Student: What is the target?

Tutor: It is a DUF1048 domain-containing protein from unclassified Bacillota, possibly just one domain of it. The site is mostly helical, with some adjoining loop residues.

Student: Here is the target sequence: MVEELMNRYWDMAMESGPDLEGFVKRAAAGEFGPVSRADITAFLREVEAITIANIETKASEGGVFARMKDEVIQETRAQINELIEKYGEM

And the starting nanobody: EVQLVESGGGLVQPGGSLRLSCAASGGSSSNYAMGWFRQAPGKEREFVAAIRPSVGSTAYADSVKGRFTISADNSKNTAYLQMNSLKPEDTAVYYCAKKYIGGLDDWGQGTLVTVSS

Folding the sequences together gives this model.
Amino acid sequence: MVEELMNRYWDMAMESGPDLEGFVKRAAAGEFGPVSRADITAFLREVEAITIANIETKASEGGVFARMKDEVIQETRAQINELIEKYGEM
Amino acid sequence: EVQLVESGGGLVQPGGSLRLSCAASGGSSSNYAMGWFRQAPGKEREFVAAIRPSVGSTAYADSVKGRFTISADNSKNTAYLQMNSLKPEDTAVYYCAKKYIGGLDDWGQGTLVTVSS
Repeated sequence: MVEELMNRYWDMAMESGPDLEGFVKRAAAGEFGPVSRADITAFLREVEAITIANIETKASEGGVFARMKDEVIQETRAQINELIEKYGEM
Repeated sequence: EVQLVESGGGLVQPGGSLRLSCAASGGSSSNYAMGWFRQAPGKEREFVAAIRPSVGSTAYADSVKGRFTISADNSKNTAYLQMNSLKPEDTAVYYCAKKYIGGLDDWGQGTLVTVSS
């Protein structure tokens, strides 16, 4: 299920831009078939991990982004935790 | 720093073909997609096609389905856009992008494609 959610989210993000909460709302509403709150949590943790890895890669390239790395990571974690509270478990 | 260099643009007659290339240099591996976007004068940039090189999955705008094909060569960090059956409405600056799931995309400088009779 997580891989299927990830593939669907990639398609949306590539075509119309990232809207993670909108996507999770659609998943929770059953638009992609039966999706448990545990599945949503696992999906969100994977998105978090990928996003943080990309932030670290970009920061290692230097520039303005390197100075903001920790703030951007903290904001990412906060966004993911909020969505898990709303739509996931734990 | 990731640098994206587009090539292959030019002037072509309606019904003709062009192949765009986007060579990426720099950056380390991550989950990403390579994509093409285009912008005609006075219009907003619009999605054309994208590929996720790690799994080979592709996506296309409805206006180009059946005419355009995106592909990737991972050994060269290069994405290609084969454009067939070109129409005047395909005239635009075509931008290559390296897209990440969380944003922070990298963009090329663009290559001009002109389709004119």

Tutor: Numbering runs sequentially along each chain, without an antibody scheme. All structures and binding effects here are computed, not measured. Each step modifies the best binder so far, the reference, and is compared with it.

Student: What does Leu104Ile do?

Tutor: Leu104, in CDR3, rests against target Lys58 and Phe65, and its backbone hydrogen-bonds to Lys58. The substitution is expected to hurt. No reliable pose emerges; branching nearer the backbone may fit poorly here.

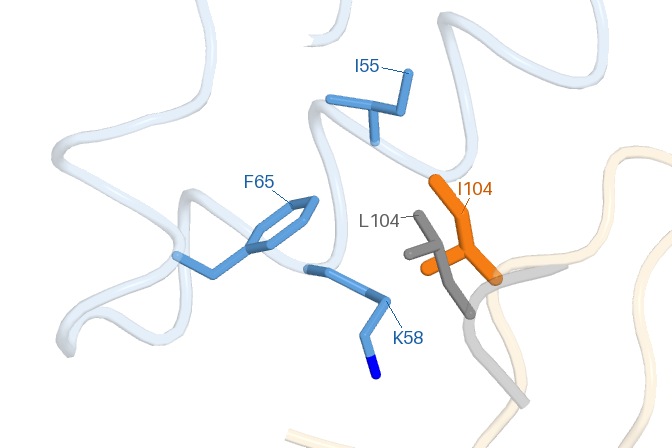
Leu104Ile near target Lys58 and Phe65, with the old side chain gray, the new one orange and target residues blue. These views use one predicted model apiece and draw its polar contacts as dashes; some don't hold up in repeat predictions, and the text doesn't count them.

Student: And Tyr32Asn?

Tutor: Tyr32, in CDR1, only grazes target Trp10. The variant ranks worse, and its placement is uncertain. So slight a contact hardly explains that; the ring may support the binder's own loops.

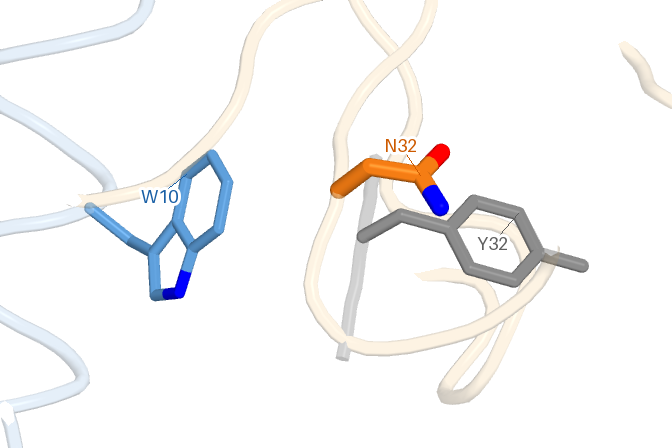
Tyr32Asn beside target Trp10.

Student: What about Ser30Tyr with Arg52Phe?

Tutor: Ser30, in CDR1, has no lasting target contact. Arg52, in CDR2, hydrogen-bonds to target Asn7 and lies against Trp10 and Met14. The pair is predicted to impair binding, leaving no dependable pose. Phenylalanine cannot make that hydrogen bond, but either substitution could be responsible.

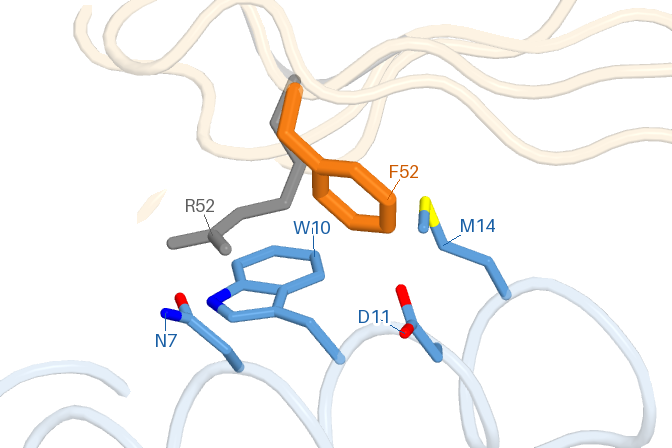
Arg52Phe overlaid on the reference pose, near target Asn7, Trp10 and Met14.

Student: Gly27Glu with Leu104Thr?

Tutor: Gly27, in CDR1, brushes target Glu61, while Leu104 meets Lys58 and Phe65. This variant is predicted to bind worse and cannot be placed confidently. Glutamate might repel Glu61, and threonine shares isoleucine's early branching.

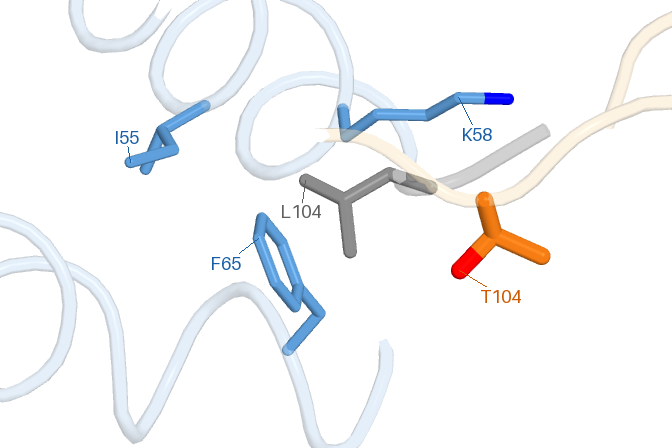
Leu104Thr near target Lys58 and Phe65.

Student: How about Tyr100Gln with Asp106Pro?

Tutor: In CDR3, Tyr100 leans on target Asn54 and Lys58, and Asp106 forms a salt bridge with that lysine. Together the substitutions are expected to hurt. The pose is unresolved, plausibly because Lys58 loses both an aromatic neighbour and a countercharge.

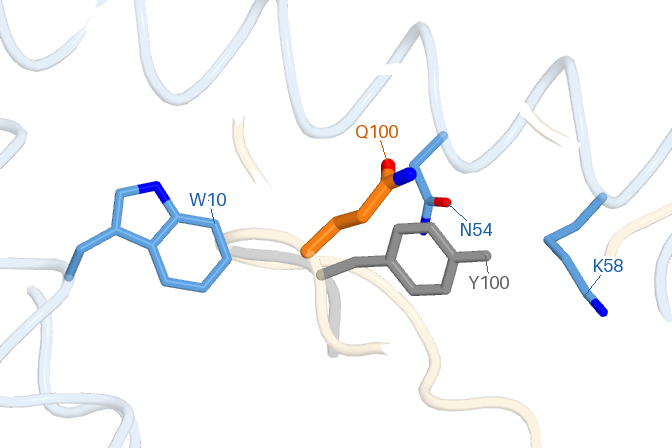
Tyr100Gln near target Asn54 and Lys58.

Student: Does Ser28Gly matter?

Tutor: Ser28, in CDR1, skims target Thr57. The variant ranks about the same. Glycine skims it too, so the hydroxyl seems to add little. The starting design remains the reference.

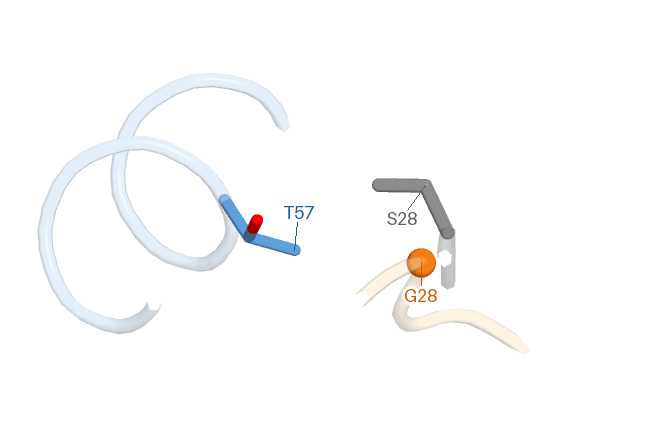
Ser28Gly beside target Thr57.

Student: What happens with Ile101Leu?

Tutor: Ile101, in CDR3, nestles against target Tyr9, Trp10 and Ile50. The substitution is predicted to improve binding and enters the reference. Leucine keeps the same partners, so contacts alone don't explain the gain; its shape may suit this hydrophobic patch better.

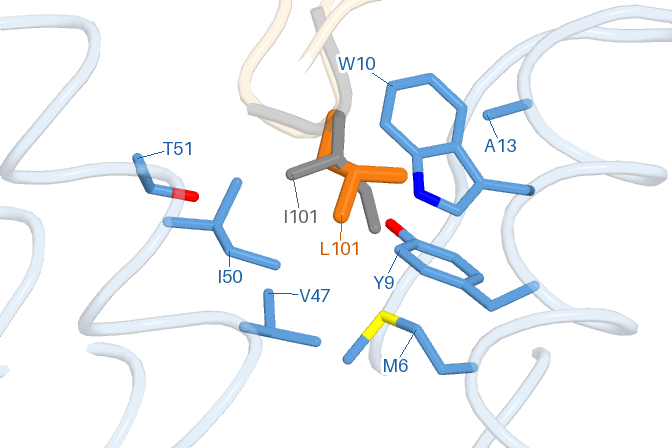
Ile101Leu among target Tyr9, Trp10 and Ile50.

Student: And Asn31Asp with Gly102Leu?

Tutor: Asn31, in CDR1, touches target Ile50, while Gly102, in CDR3, hardly reaches Thr51. The variant ranks far better, and both substitutions carry forward. Asp31 keeps Ile50 and adds packing and a hydrogen bond with target Trp10. Leu102 sits against target Leu20, Val47 and Thr51, probably covering nonpolar surface that glycine leaves bare. Elsewhere, binder Glu1, Ser30 and Leu101 gain contacts with target Gly62, Asn54 and Met6 respectively, though Leu104 stops packing against Lys58. Neither substitution can take sole credit.

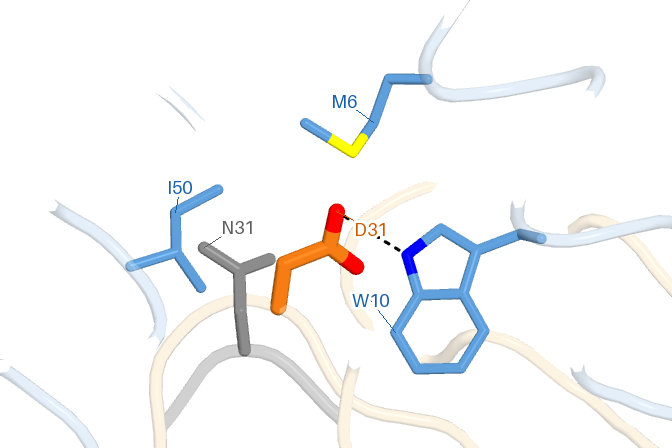
Asn31Asp near target Trp10 and Ile50.

Student: What about Arg52Asp with Leu102Phe?

Tutor: Arg52 engages target Asn7 and Trp10, and Leu102 covers Leu20, Val47 and Thr51. This is predicted to bind far worse, without a trustworthy pose. Aspartate may be too short, or phenylalanine too bulky.

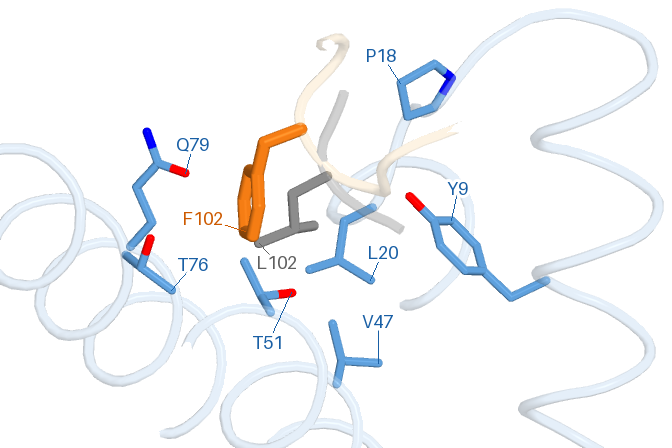
Leu102Phe near target Leu20, Val47 and Thr51.

Student: Asp31Asn with Leu101Pro?

Tutor: Asp31 meets target Trp10 and Ile50. Leu101 now contacts target Met6, Tyr9, Trp10, Val47 and Ile50, with a backbone hydrogen bond to Tyr9. The pair is expected to hurt greatly. The pose shifts: Asn31 bonds to target Glu46 instead of Trp10, and Pro101 loses packing with Met6 and Tyr9. Binder Glu1 trades its backbone bonds for a position near like-charged target Glu61. Proline may distort the loop, though its effect isn't isolated.

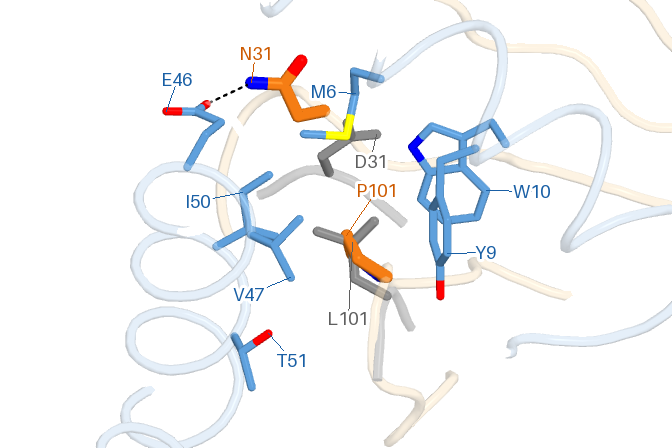
Leu101Pro and Asp31Asn near target Tyr9, Trp10, Glu46 and Ile50.

Student: And Ser29Leu with Asp31Asn?

Tutor: Ser29, in CDR1, lightly touches target Asn54 and Thr57, while Asp31 bonds to Trp10. The result ranks far worse. Leu29 settles against Asn54 and Thr57, and Asn31 keeps the Trp10 bond, but binder Glu1, Lys99 and Tyr100 lose contacts with target Gly62, Met14 and Asn54 respectively. Leucine's bulk may displace the binder, or aspartate's charge may matter.

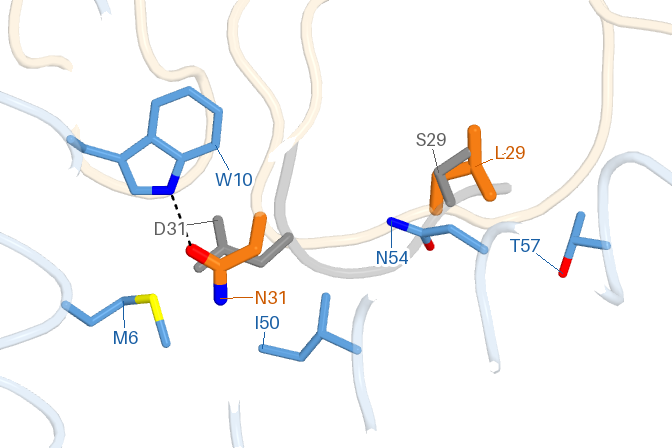
Asp31Asn and Ser29Leu near target Trp10, Asn54 and Thr57.

Student: What do Ala33Thr and Arg52Ile do together?

Tutor: Ala33, in CDR1, fits against target Trp10 and Met14, and Arg52 reaches Asn7 and Trp10. They are predicted to impair binding severely, and the binder's position is unclear. Threonine may crowd the site, while isoleucine cannot bond to Asn7.

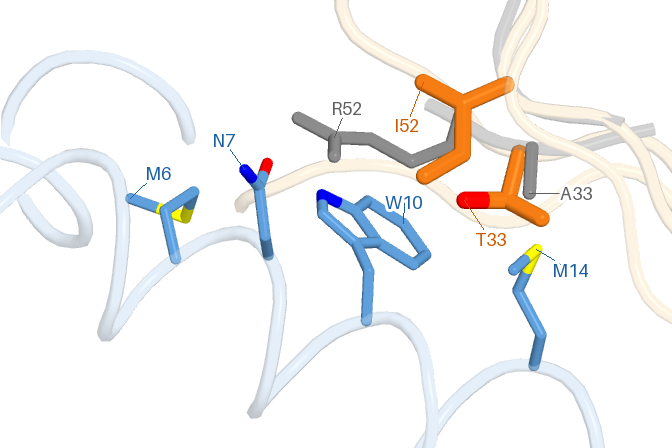
Arg52Ile and Ala33Thr overlaid on the reference pose, near target Asn7, Trp10 and Met14.

Student: Ala50Ile with Arg52Asn?

Tutor: Ala50, in CDR2, abuts target Met14, and Arg52 supplies the Asn7 bond. The variant ranks far worse, with no convincing pose. Isoleucine may lack room, and asparagine, though polar, lacks arginine's reach and charge.

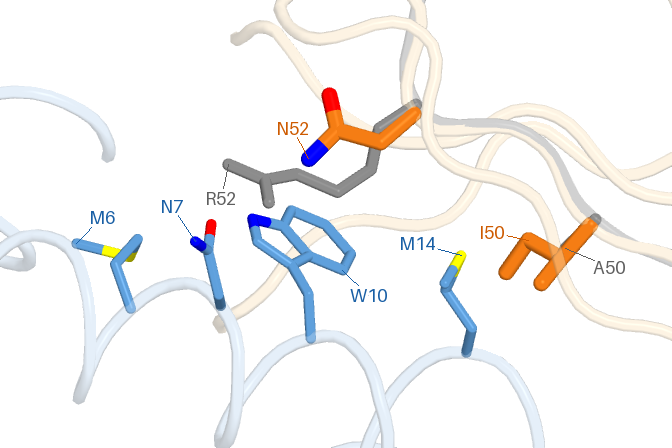
Arg52Asn and Ala50Ile overlaid on the reference pose, near target Asn7, Trp10 and Met14.

Student: What about Lys99Arg?

Tutor: Lys99, in CDR3, lies against target Met14. The substitution is expected to help and joins the reference. Arg99 hydrogen-bonds to the backbone of target Met14 and Glu15. Its guanidinium group probably suits the carbonyls exposed near this helix's end.

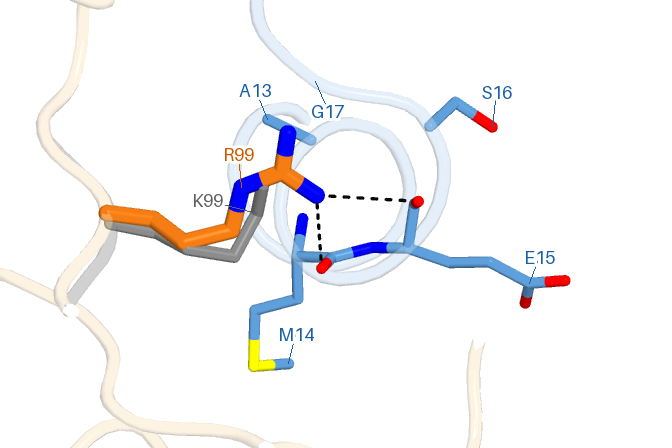
Lys99Arg near target Met14 and Glu15.

Student: And Tyr32Ala?

Tutor: Tyr32 still has only a glancing contact with target Trp10. The variant is predicted to bind far worse. Alanine keeps that contact, but binder Glu1 loses its bond to target Gly62, and Tyr100 leaves Lys58. As with asparagine here, this suggests that the ring helps organise the binder's loops.

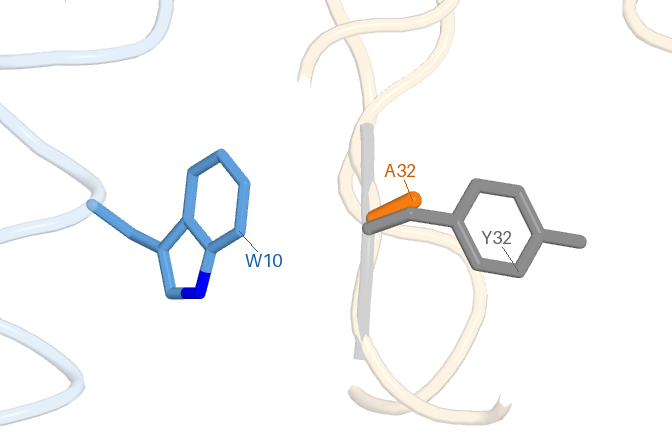
Tyr32Ala beside target Trp10.

Student: Arg52Gln with Arg99Asp?

Tutor: Arg52 bonds to target Asn7, and Arg99 to the backbone of Met14 and Glu15. Replacing both is expected to hurt badly. No pose is well supported. Aspartate cannot donate hydrogen bonds to carbonyls and may repel Glu15, while glutamine may fall short of Asn7.

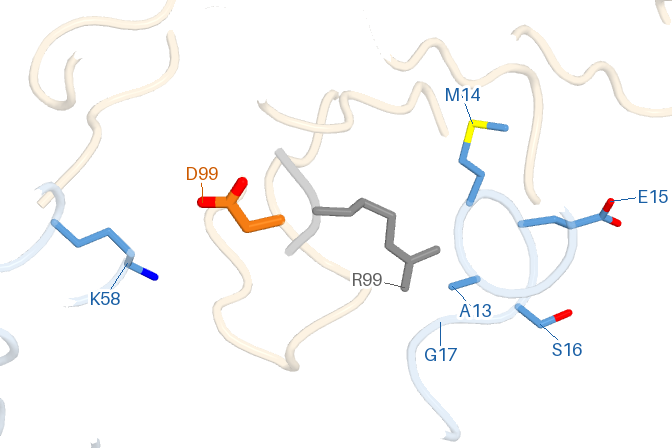
Arg99Asp overlaid on the reference pose, near target Met14 and Glu15.

Student: How does Leu102Arg fare?

Tutor: Leu102 covers target Leu20, Val47 and Thr51. The variant ranks far worse. Arginine keeps Val47 and Thr51 and hydrogen-bonds to target Gln79, but loses Leu20. Binder Arg99 gains a bond to target Ala13, while Glu1, Ser30 and Asp31 lose contacts. The new bonds apparently cannot offset putting a charge in a largely nonpolar patch.

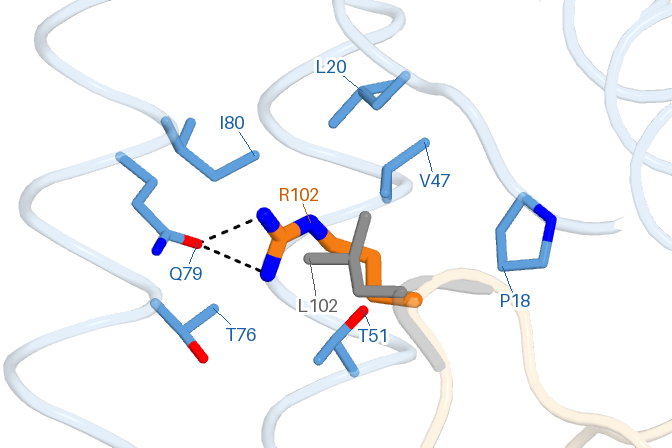
Leu102Arg near target Leu20, Val47, Thr51 and Gln79.

Student: And Tyr100His?

Tutor: Tyr100 spans target Asn54 and Lys58. The substitution is predicted to impair binding greatly. Histidine stays against Asn54 and hydrogen-bonds to it but loses Lys58, and binder Leu104 and Glu1 lose their backbone bonds to target Lys58 and Gly62. The larger ring probably helps hold that lysine in place.

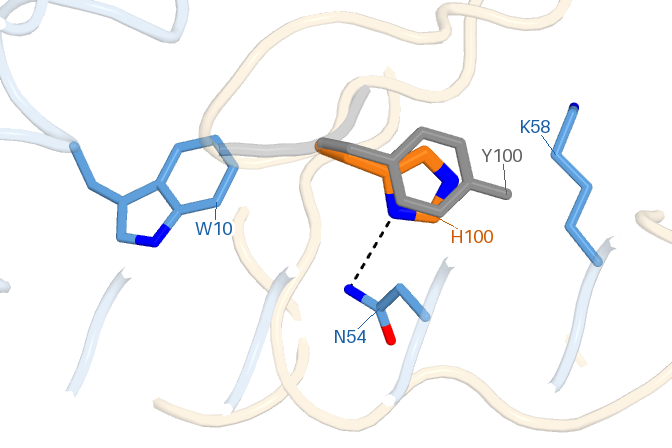
Tyr100His near target Asn54 and Lys58.

Student: Which design is best overall?

Tutor: The one carrying Asn31Asp, Lys99Arg, Ile101Leu and Gly102Leu. It ranks far better than the start, with a confidently predicted interface.

Its sequence is: EVQLVESGGGLVQPGGSLRLSCAASGGSSSDYAMGWFRQAPGKEREFVAAIRPSVGSTAYADSVKGRFTISADNSKNTAYLQMNSLKPEDTAVYYCAKRYLLGLDDWGQGTLVTVSS

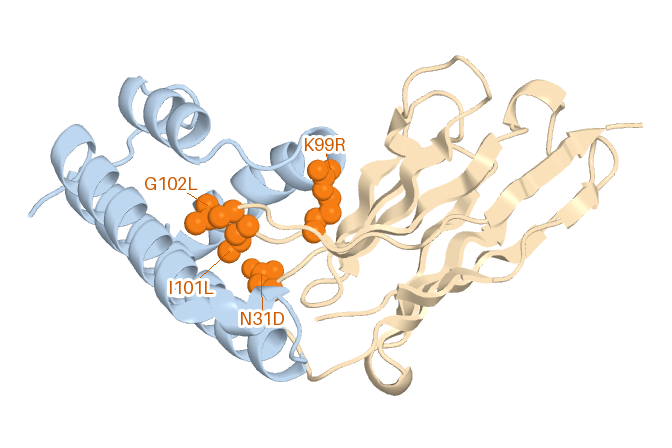
The final complex, with the target pale blue, the binder pale orange and side chains that differ from the start as orange spheres.

Student: So what does this target want from a binder?

Tutor: The predictions favor leucines at binder positions 101 and 102, covering the largely hydrophobic surface around target Tyr9, Trp10, Leu20, Val47 and Ile50. They favor Arg99 bonding to the backbone of target Met14 and Glu15, and binder Tyr100, Leu104 and Asp106 gathered around target Lys58. Tyr32 appears to matter despite its minimal contact.

Around target Asn7, Trp10 and Met14, they favor binder Asp31, Arg52 and small alanines at 33 and 50. That evidence is weaker, as is the evidence for Asp106, because these positions only change alongside others.

The predictions argue against arginine at binder position 102, early branching at 104 and shrinking either Tyr32 or Tyr100. They also caution against trading a snug fit for an extra hydrogen bond.